User: The target is uL29, a protein of the large ribosomal subunit in Pseudomonadota: MKASELRVKNKEELEKELRELLKARISLSMQMATQQSTNTSEIKKVRRDIARVRTVIKEKESIE

The starting binder is this nanobody: QVQLVESGGGLVQPGGSLRLSCAASRSVSSFTQVGWYRQAPGKERESVASHLRGGRTVYADSVKGRFTISRDNAKNTVYLQMNSLKPEDTAVYYCTTDSRNEKGSSWGQGTQVTVSS

Predicted structure:
């Protein structure tokens, strides 16, 4: 997900997106820990998306 | 509580223009972000345009170059200028605002825009 797509979202939508990504990360981590999945590219994508969402939230809070 | 009232919607032919207005019950200069969302029948509500406190404007790819968001702090009003309208732009359009000291976002009741021959 591009940062530009995130910047157009309001606070409510960004917090929802972050919550869903955090749930996905937990689920993927459990699948990998129990050897139910070996898809490391999906968890890497989720981690990058979490970082982007957190960056956009922080950016909007620091605007003066 | 912030109250938001949208106006300016209507029926327009493809290629036409409309200007949406959103009157706020509080000074728009107090908002960290103002924006517009839209929801077409049977689809999820999607962000269209956003105006951040620092003056930065951002747009969804589907409307770039056609829509312009602006705000008038003296009138406590947010605008969405919509040009080169397409049938795909048909939706209820909602004004939305964020404030630093409030949880969540505030939403208006919406105004209908219909683009049809």
């Amino acid at each position: 997900m591009k940062a530009s797509e995130l910047r157009v979202k309001n606070k409510e939508e960004l917090e929802k997106e972050l919550r869903e990504l955090l749930k996905a990360r937990i689920s993927l981590s459990m699948q990998m820990a129990t050897q139910q999945s070996t898809n490391t590219s999906e968890i890497k994508k989720v981690r990058r998306d979490i970082a982007r969402v957190r960056t956009v939230i922080k950016e909007k809070e620091s605007i003066e | 509580q912030v109250q938001l009232v949208e106006s300016g919607g209507g029926l327009v032919q493809p290629g036409g223009s409309l200007r949406l207005s959103c009157a706020a019950s509080r000074s728009v200069s107090s908002f960290t972000q103002v924006g517009w969302y839209r929801q077409a029948p049977g689809k999820e509500r999607e962000s269209v345009a956003s105006h951040l406190r620092g003056g930065r404007t951002v747009y969804a790819d589907s409307v770039k170059g056609r829509f312009t968001i602006s705000r008038d702090n003296a009138k406590n009003t947010v605008y969405l200028q919509m040009n080169s309208l397409k049938p795909e732009d048909t939706a209820v359009y909602y004004c939305t605002t964020d404030s630093r000291n409030e949880k969540g976002s505030s939403w208006g009741q919406g105004t209908q825009v219909t683009v049809s021959s």

How does it sit on the target?

Reply: Every structure and binding effect here is predicted; none is measured. Numbering runs sequentially along each chain, without an antibody scheme.

The nanobody covers a short target loop, K9 and N10, and the helices flanking it. Binder residues Y37, T96, D98, S105 and W107 surround target N10, while the CDR3 backbone hydrogen-bonds to target K11. Binder S47, S50 and V58 rest on target V8. Near the target's C-terminus, binder Q33 meets K60, R100 meets E61, and R53 meets E64.

User: How does the swap T96H affect the favourability of binding?

Reply: It drops sharply in the prediction. T96, in CDR3, hydrogen-bonds to target N10, and with histidine there the complex has no reliable pose. A ring probably cannot make that bond from the space a small hydroxyl side chain occupies. The starting sequence remains the working design.

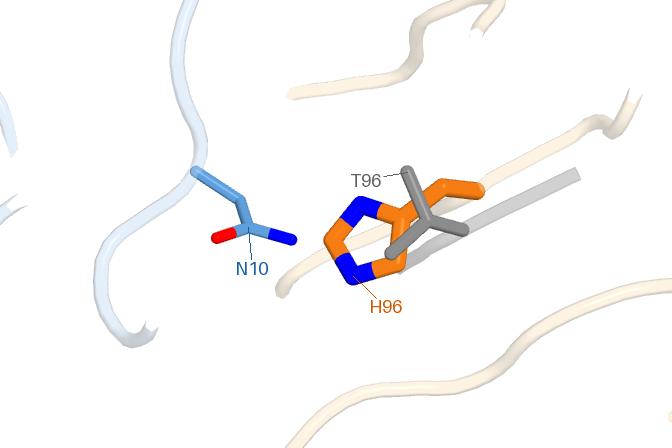
T96H beside target N10, with the old side chain gray, the new one orange and target residues blue. Each close-up shows one of several predicted models, with close polar atoms joined by dashes; the text goes by what most predictions agree on, which may be fewer bonds.

User: How does the D98H variant fare against the working design?

Reply: It is predicted to fare far worse, so D98 stays. This CDR3 aspartate lies against target N10 and K11 and hydrogen-bonds to the K11 backbone. The variant yields no dependable placement. Histidine adds bulk and removes the negative charge, and either could upset that fit.

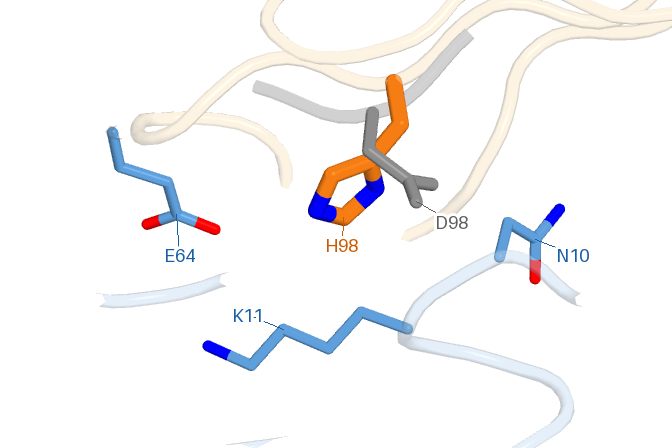
D98H with target N10, K11 and E64.

User: Is the S50P variant a weaker or stronger partner?

Reply: Much weaker, the prediction suggests, and it is dropped. S50, in CDR2, rests on target V8; with proline, the binding arrangement is uncertain. Proline restricts the backbone and lacks an amide hydrogen, so it may distort the strand facing V8.

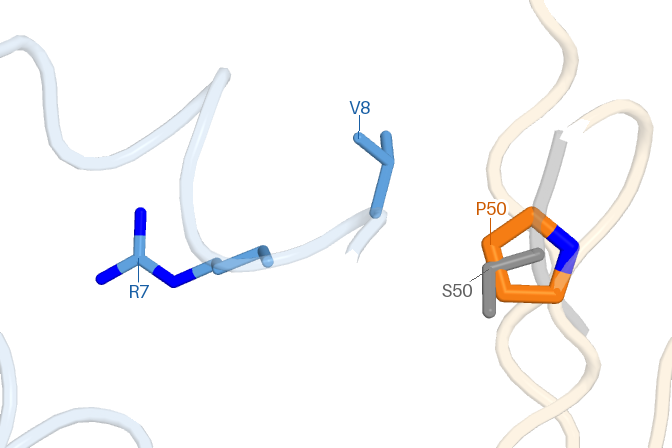
S50P near target R7 and V8.

User: E102Y/S105H: keep or toss?

Reply: Toss; predicted binding worsens greatly. Both positions are in CDR3. The E102 backbone hydrogen-bonds to target K11, while S105 nestles against N10 and bonds to it and to the E12 backbone. No convincing pose emerges with the two rings. Crowding near N10 is plausible, but the pair cannot show which swap is responsible.

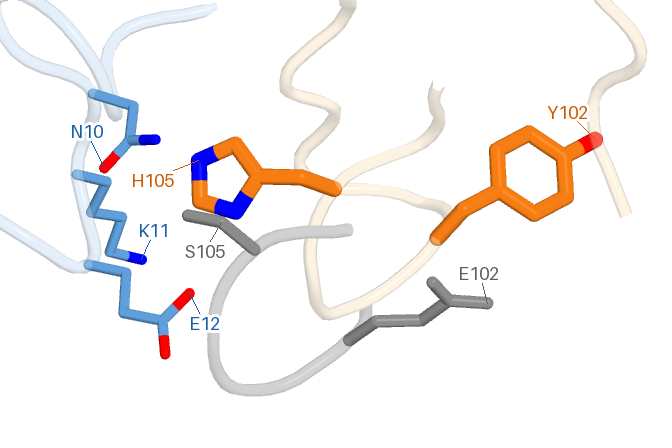
E102Y/S105H with target N10, K11 and E12.

User: What does G54R do to the bound state?

Reply: Its computed stability is about the same. G54, in CDR2, only grazes target I63, whereas arginine reaches E64 and forms a salt bridge. E64 ends the target chain, and pairing charges at an exposed, probably mobile end may gain little over leaving them in water. The working design keeps glycine.

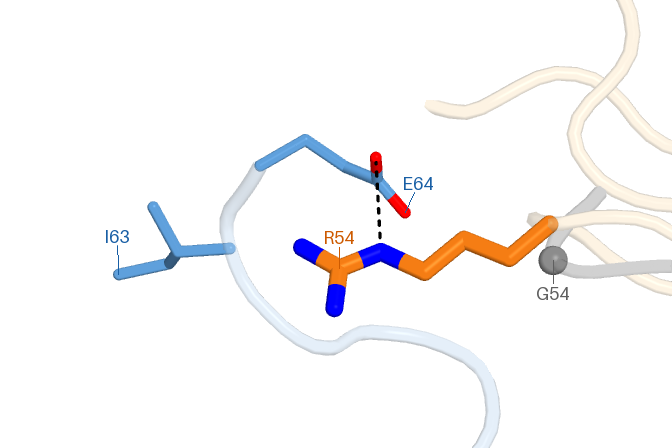
G54R beside target I63 and E64.

User: Is binding worse or better with L52E/S105T?

Reply: Worse, as modelled, so neither swap is kept. L52, in CDR2, lightly brushes target K60 and I63, and S105 bonds to N10 and the E12 backbone. The variant has no trustworthy pose to compare. Glutamate brings charge beside hydrophobic I63 and threonine adds a methyl near N10; either might be the cost.

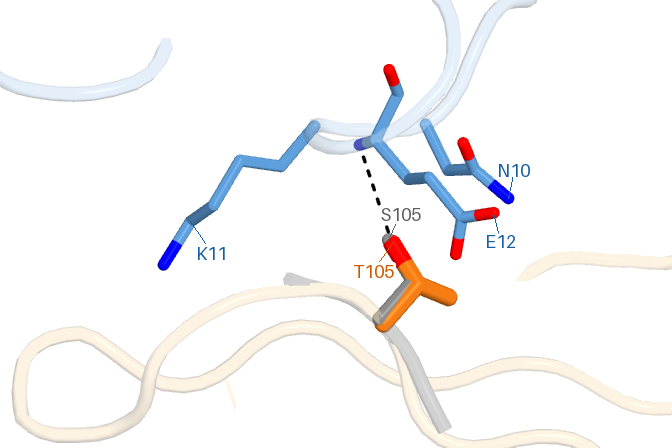
The S105T swap with target N10, K11 and E12.

User: How does V58T affect the favourability of binding?

Reply: It is essentially unaffected in the prediction. V58, in CDR2, lies against target R7 and V8, and threonine does likewise. Their branched shapes are nearly identical, so shape may matter more here than a fully nonpolar surface. With nothing gained, V58 stays.

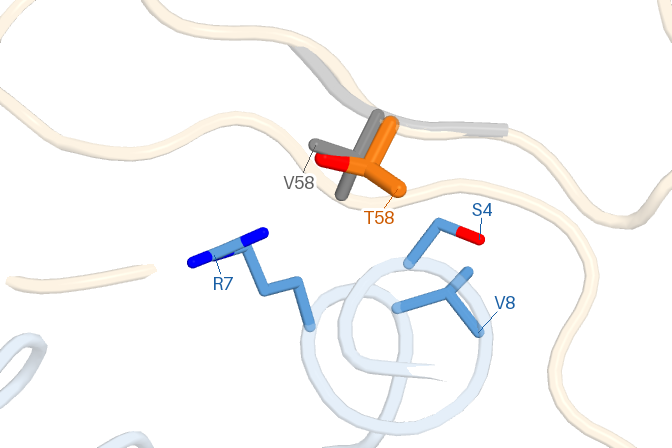
V58T near target S4, R7 and V8.

User: How does the S50M/R100K variant compare with the working design?

Reply: It is predicted to fare better, and becomes the working design. Where serine touches target V8, the longer M50 reaches both V8 and N10. In CDR3, R100 hydrogen-bonds to the target E61 backbone, while K100 merely skims K11, E61 and I63. Methionine's extra packing is a plausible source of the gain, though this variant alone cannot separate the swaps.

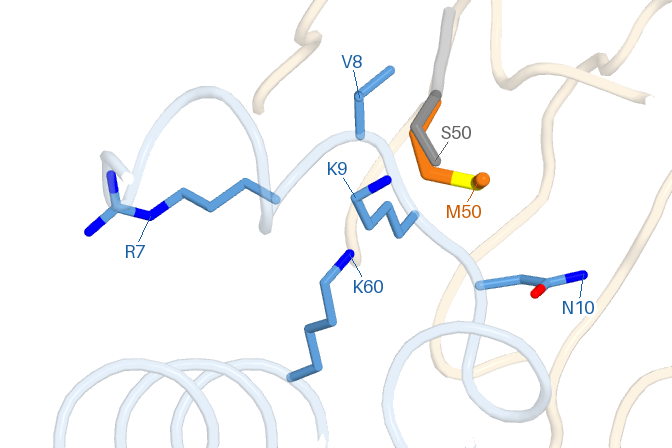
The S50M swap among target R7, V8, K9, N10 and K60.

User: Is the D98N variant a weaker or stronger partner?

Reply: Far weaker, by prediction, so aspartate is retained. D98 sits against target N10 and K11 and bonds to the K11 backbone; with asparagine, no reliable pose is found. Asparagine is almost the same size, so bulk cannot be the whole story at this position. The charge, or having both oxygens available to accept hydrogen bonds, probably matters.

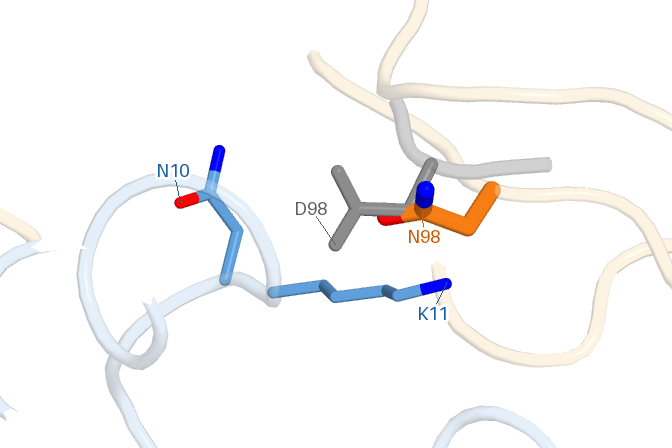
D98N beside target N10 and K11.

User: R56S/D98E: keep or toss?

Reply: Toss; modelled binding is much worse. Serine at CDR2 position 56 removes a positive charge close to target R7, which should ease repulsion. Glutamate keeps the charge of D98 but extends it farther, perhaps overshooting the K11 backbone. That would fit the other swaps at 98, but the pose is unresolved and R56S could contribute.

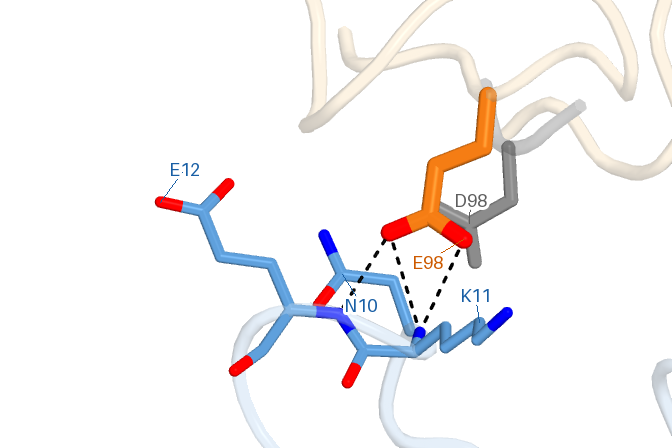
The D98E swap with target N10, K11 and E12.

User: How would you characterise the impact of S99I/S105T on the bound state?

Reply: It is predicted to be destabilised, and both swaps are discarded. The backbone of S99, in CDR3, hydrogen-bonds to target K11, which I99 scarcely reaches. T105 keeps the bond to the E12 backbone but loses those S105 makes in the working design to N10 and the K11 backbone. Binder M50 and D98 also stop packing against N10, while T32 gains contact with target K60. Together, the branched side chains seem to loosen the grip around N10.

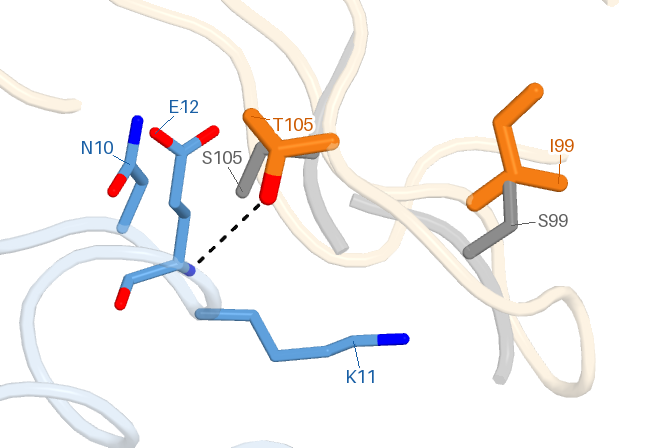
S99I/S105T with target N10, K11 and E12.

User: Is binding worse or better with R53P/R56P?

Reply: Worse in the prediction, so both CDR2 arginines stay. R53 now rests on target I63, which P53 hardly meets. P56 removes the like charge near R7 but makes no lasting contact. Binder L52 settles onto I63, yet S105 loses its bond to the K11 backbone. The prolines may reshape CDR2 and shift the whole binder, though their separate effects are unknown.

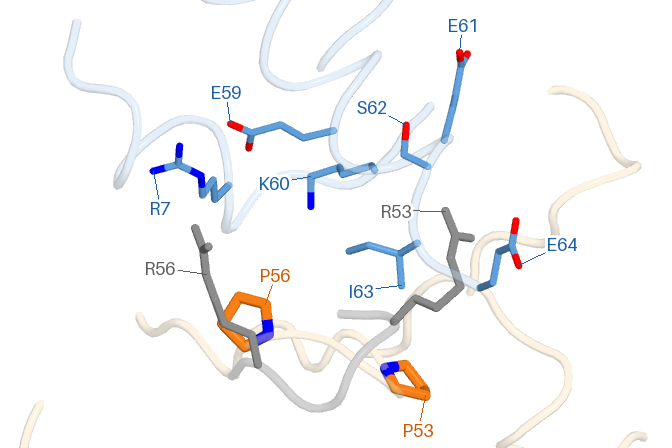
R53P/R56P with target R7 and the stretch from E59 to E64.

User: How does T32I affect the favourability of binding?

Reply: The prediction leaves it about level. T32, in CDR1, only brushes target K60, while isoleucine lies against it. Lysine's hydrocarbon stem can suit a nonpolar neighbour, but this contact apparently adds too little to matter. T32 stays.

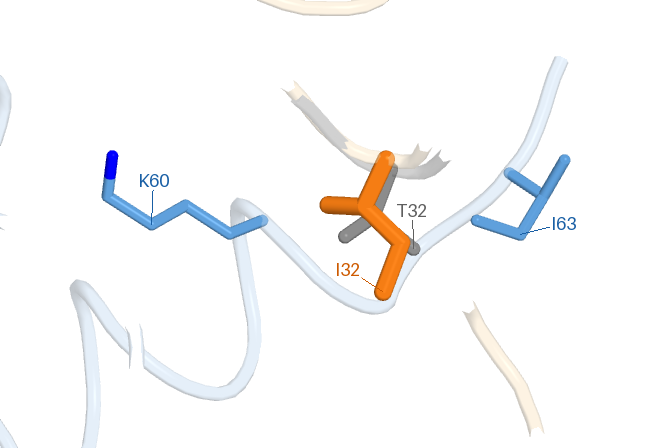
T32I near target K60 and I63.

User: How does the R53K/S105F variant fare against the working design?

Reply: Much worse, as computed, and it is set aside. Lysine keeps the charge of R53, which leans on target I63. Phenylalanine replaces the S105 hydroxyl, close to N10 and the K11 and E12 backbone, with a large nonpolar ring. That looks the likelier problem, but without a dependable pose or separate swaps it remains an inference.

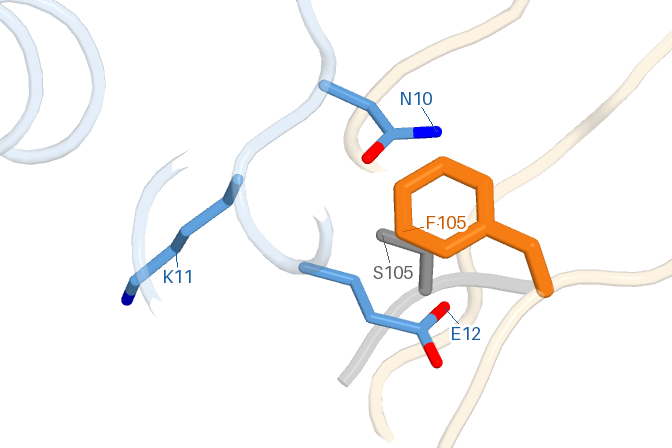
The S105F swap with target N10, K11 and E12.

User: Is the variant with S105T alone a weaker or stronger partner?

Reply: Weaker, the prediction says, so serine stays. T105 touches target N10 and E12 and still bonds to the E12 backbone, but the hydrogen bonds to N10 and the K11 backbone disappear. Binder S99 also loses its backbone bond to K11, and V58 its contact with R7. An added methyl seems enough to disturb this network, so S105T could account for the losses in the earlier pairs containing it.

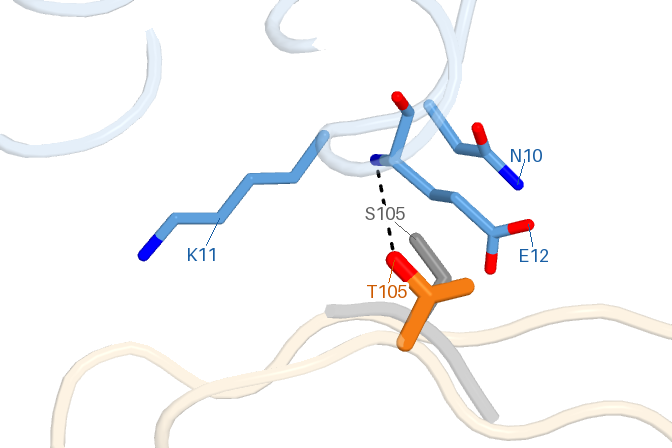
S105T beside target N10, K11 and E12.

User: K100R: keep or toss?

Reply: Either; predicted binding hardly changes, and the working design keeps K100. Arginine restores the hydrogen bond to the target E61 backbone, where lysine makes only glancing contact, but that bond apparently counts for little. This variant is also the starting design with only S50M, so it points to methionine as the source of the earlier gain.

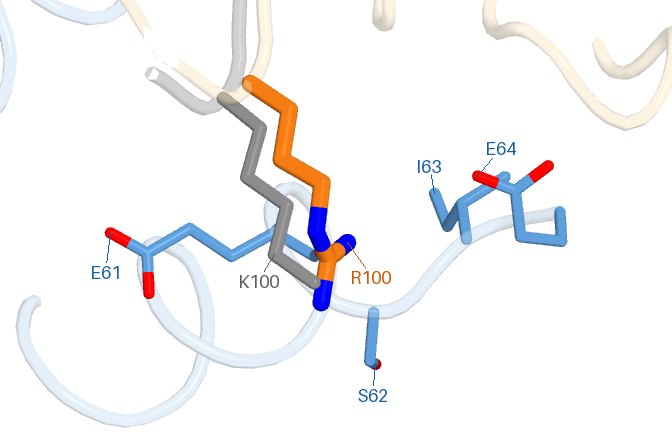
K100R near target E61, S62, I63 and E64.

User: What does L52W do to the bound state?

Reply: It is predicted to be stabilised, and the swap joins the working design. L52 only grazes target R7 and K60. Tryptophan lies against R7, V56, E59, K60 and I63, and hydrogen-bonds to the R7 backbone. Binder D98 gains a salt bridge to K60 and the N101 backbone bonds to E61, while Q33 loses its bond to the K9 backbone. The broad ring probably fills a space between the target's two ends that leucine leaves largely empty.

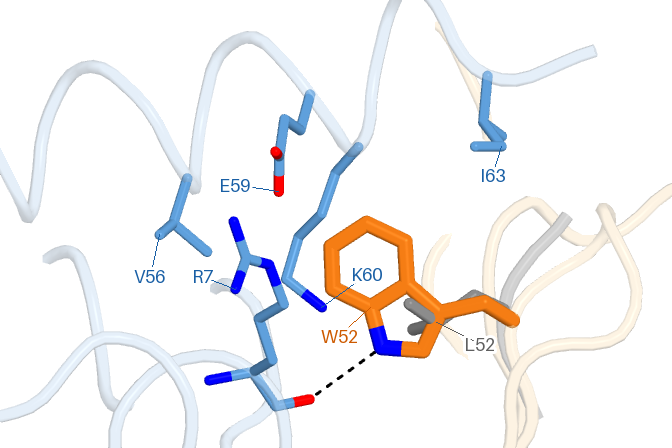
L52W among target R7, V56, E59, K60 and I63.

User: Which design is best overall?

Reply: The one carrying S50M/L52W/R100K: QVQLVESGGGLVQPGGSLRLSCAASRSVSSFTQVGWYRQAPGKERESVAMHWRGGRTVYADSVKGRFTISRDNAKNTVYLQMNSLKPEDTAVYYCTTDSKNEKGSSWGQGTQVTVSS

Its predicted binding is far better than the starting design's, although the modelled interface is only moderately certain.

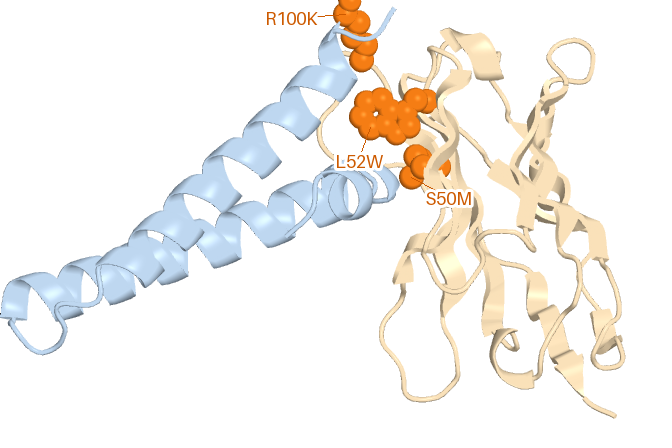
The final complex, with the target pale blue, the binder pale orange and side chains that differ from the start as orange spheres.

User: What does this target want from a binder?

Reply: The predictions favour a snug polar fit around target N10 and the backbone of K11 and E12. That means small side chains in CDR3: threonine at 96, aspartate at 98 and serine at 105, with framework Y37 and W107 alongside. Every variant altering those CDR3 positions is predicted to bind worse, even with swaps as mild as D98N or S105T.

Beside that site, they favour larger, mostly nonpolar residues in CDR2: methionine at 50 against target V8 and N10, and tryptophan at 52 between R7 and the V56 to I63 region. The swaps tried at binder positions 32, 54, 58 and 100 make little predicted difference, even when they add a salt bridge or hydrogen bond. The predictions argue against prolines in CDR2, losing the carboxylate at 98, and extra bulk at 96 or 105.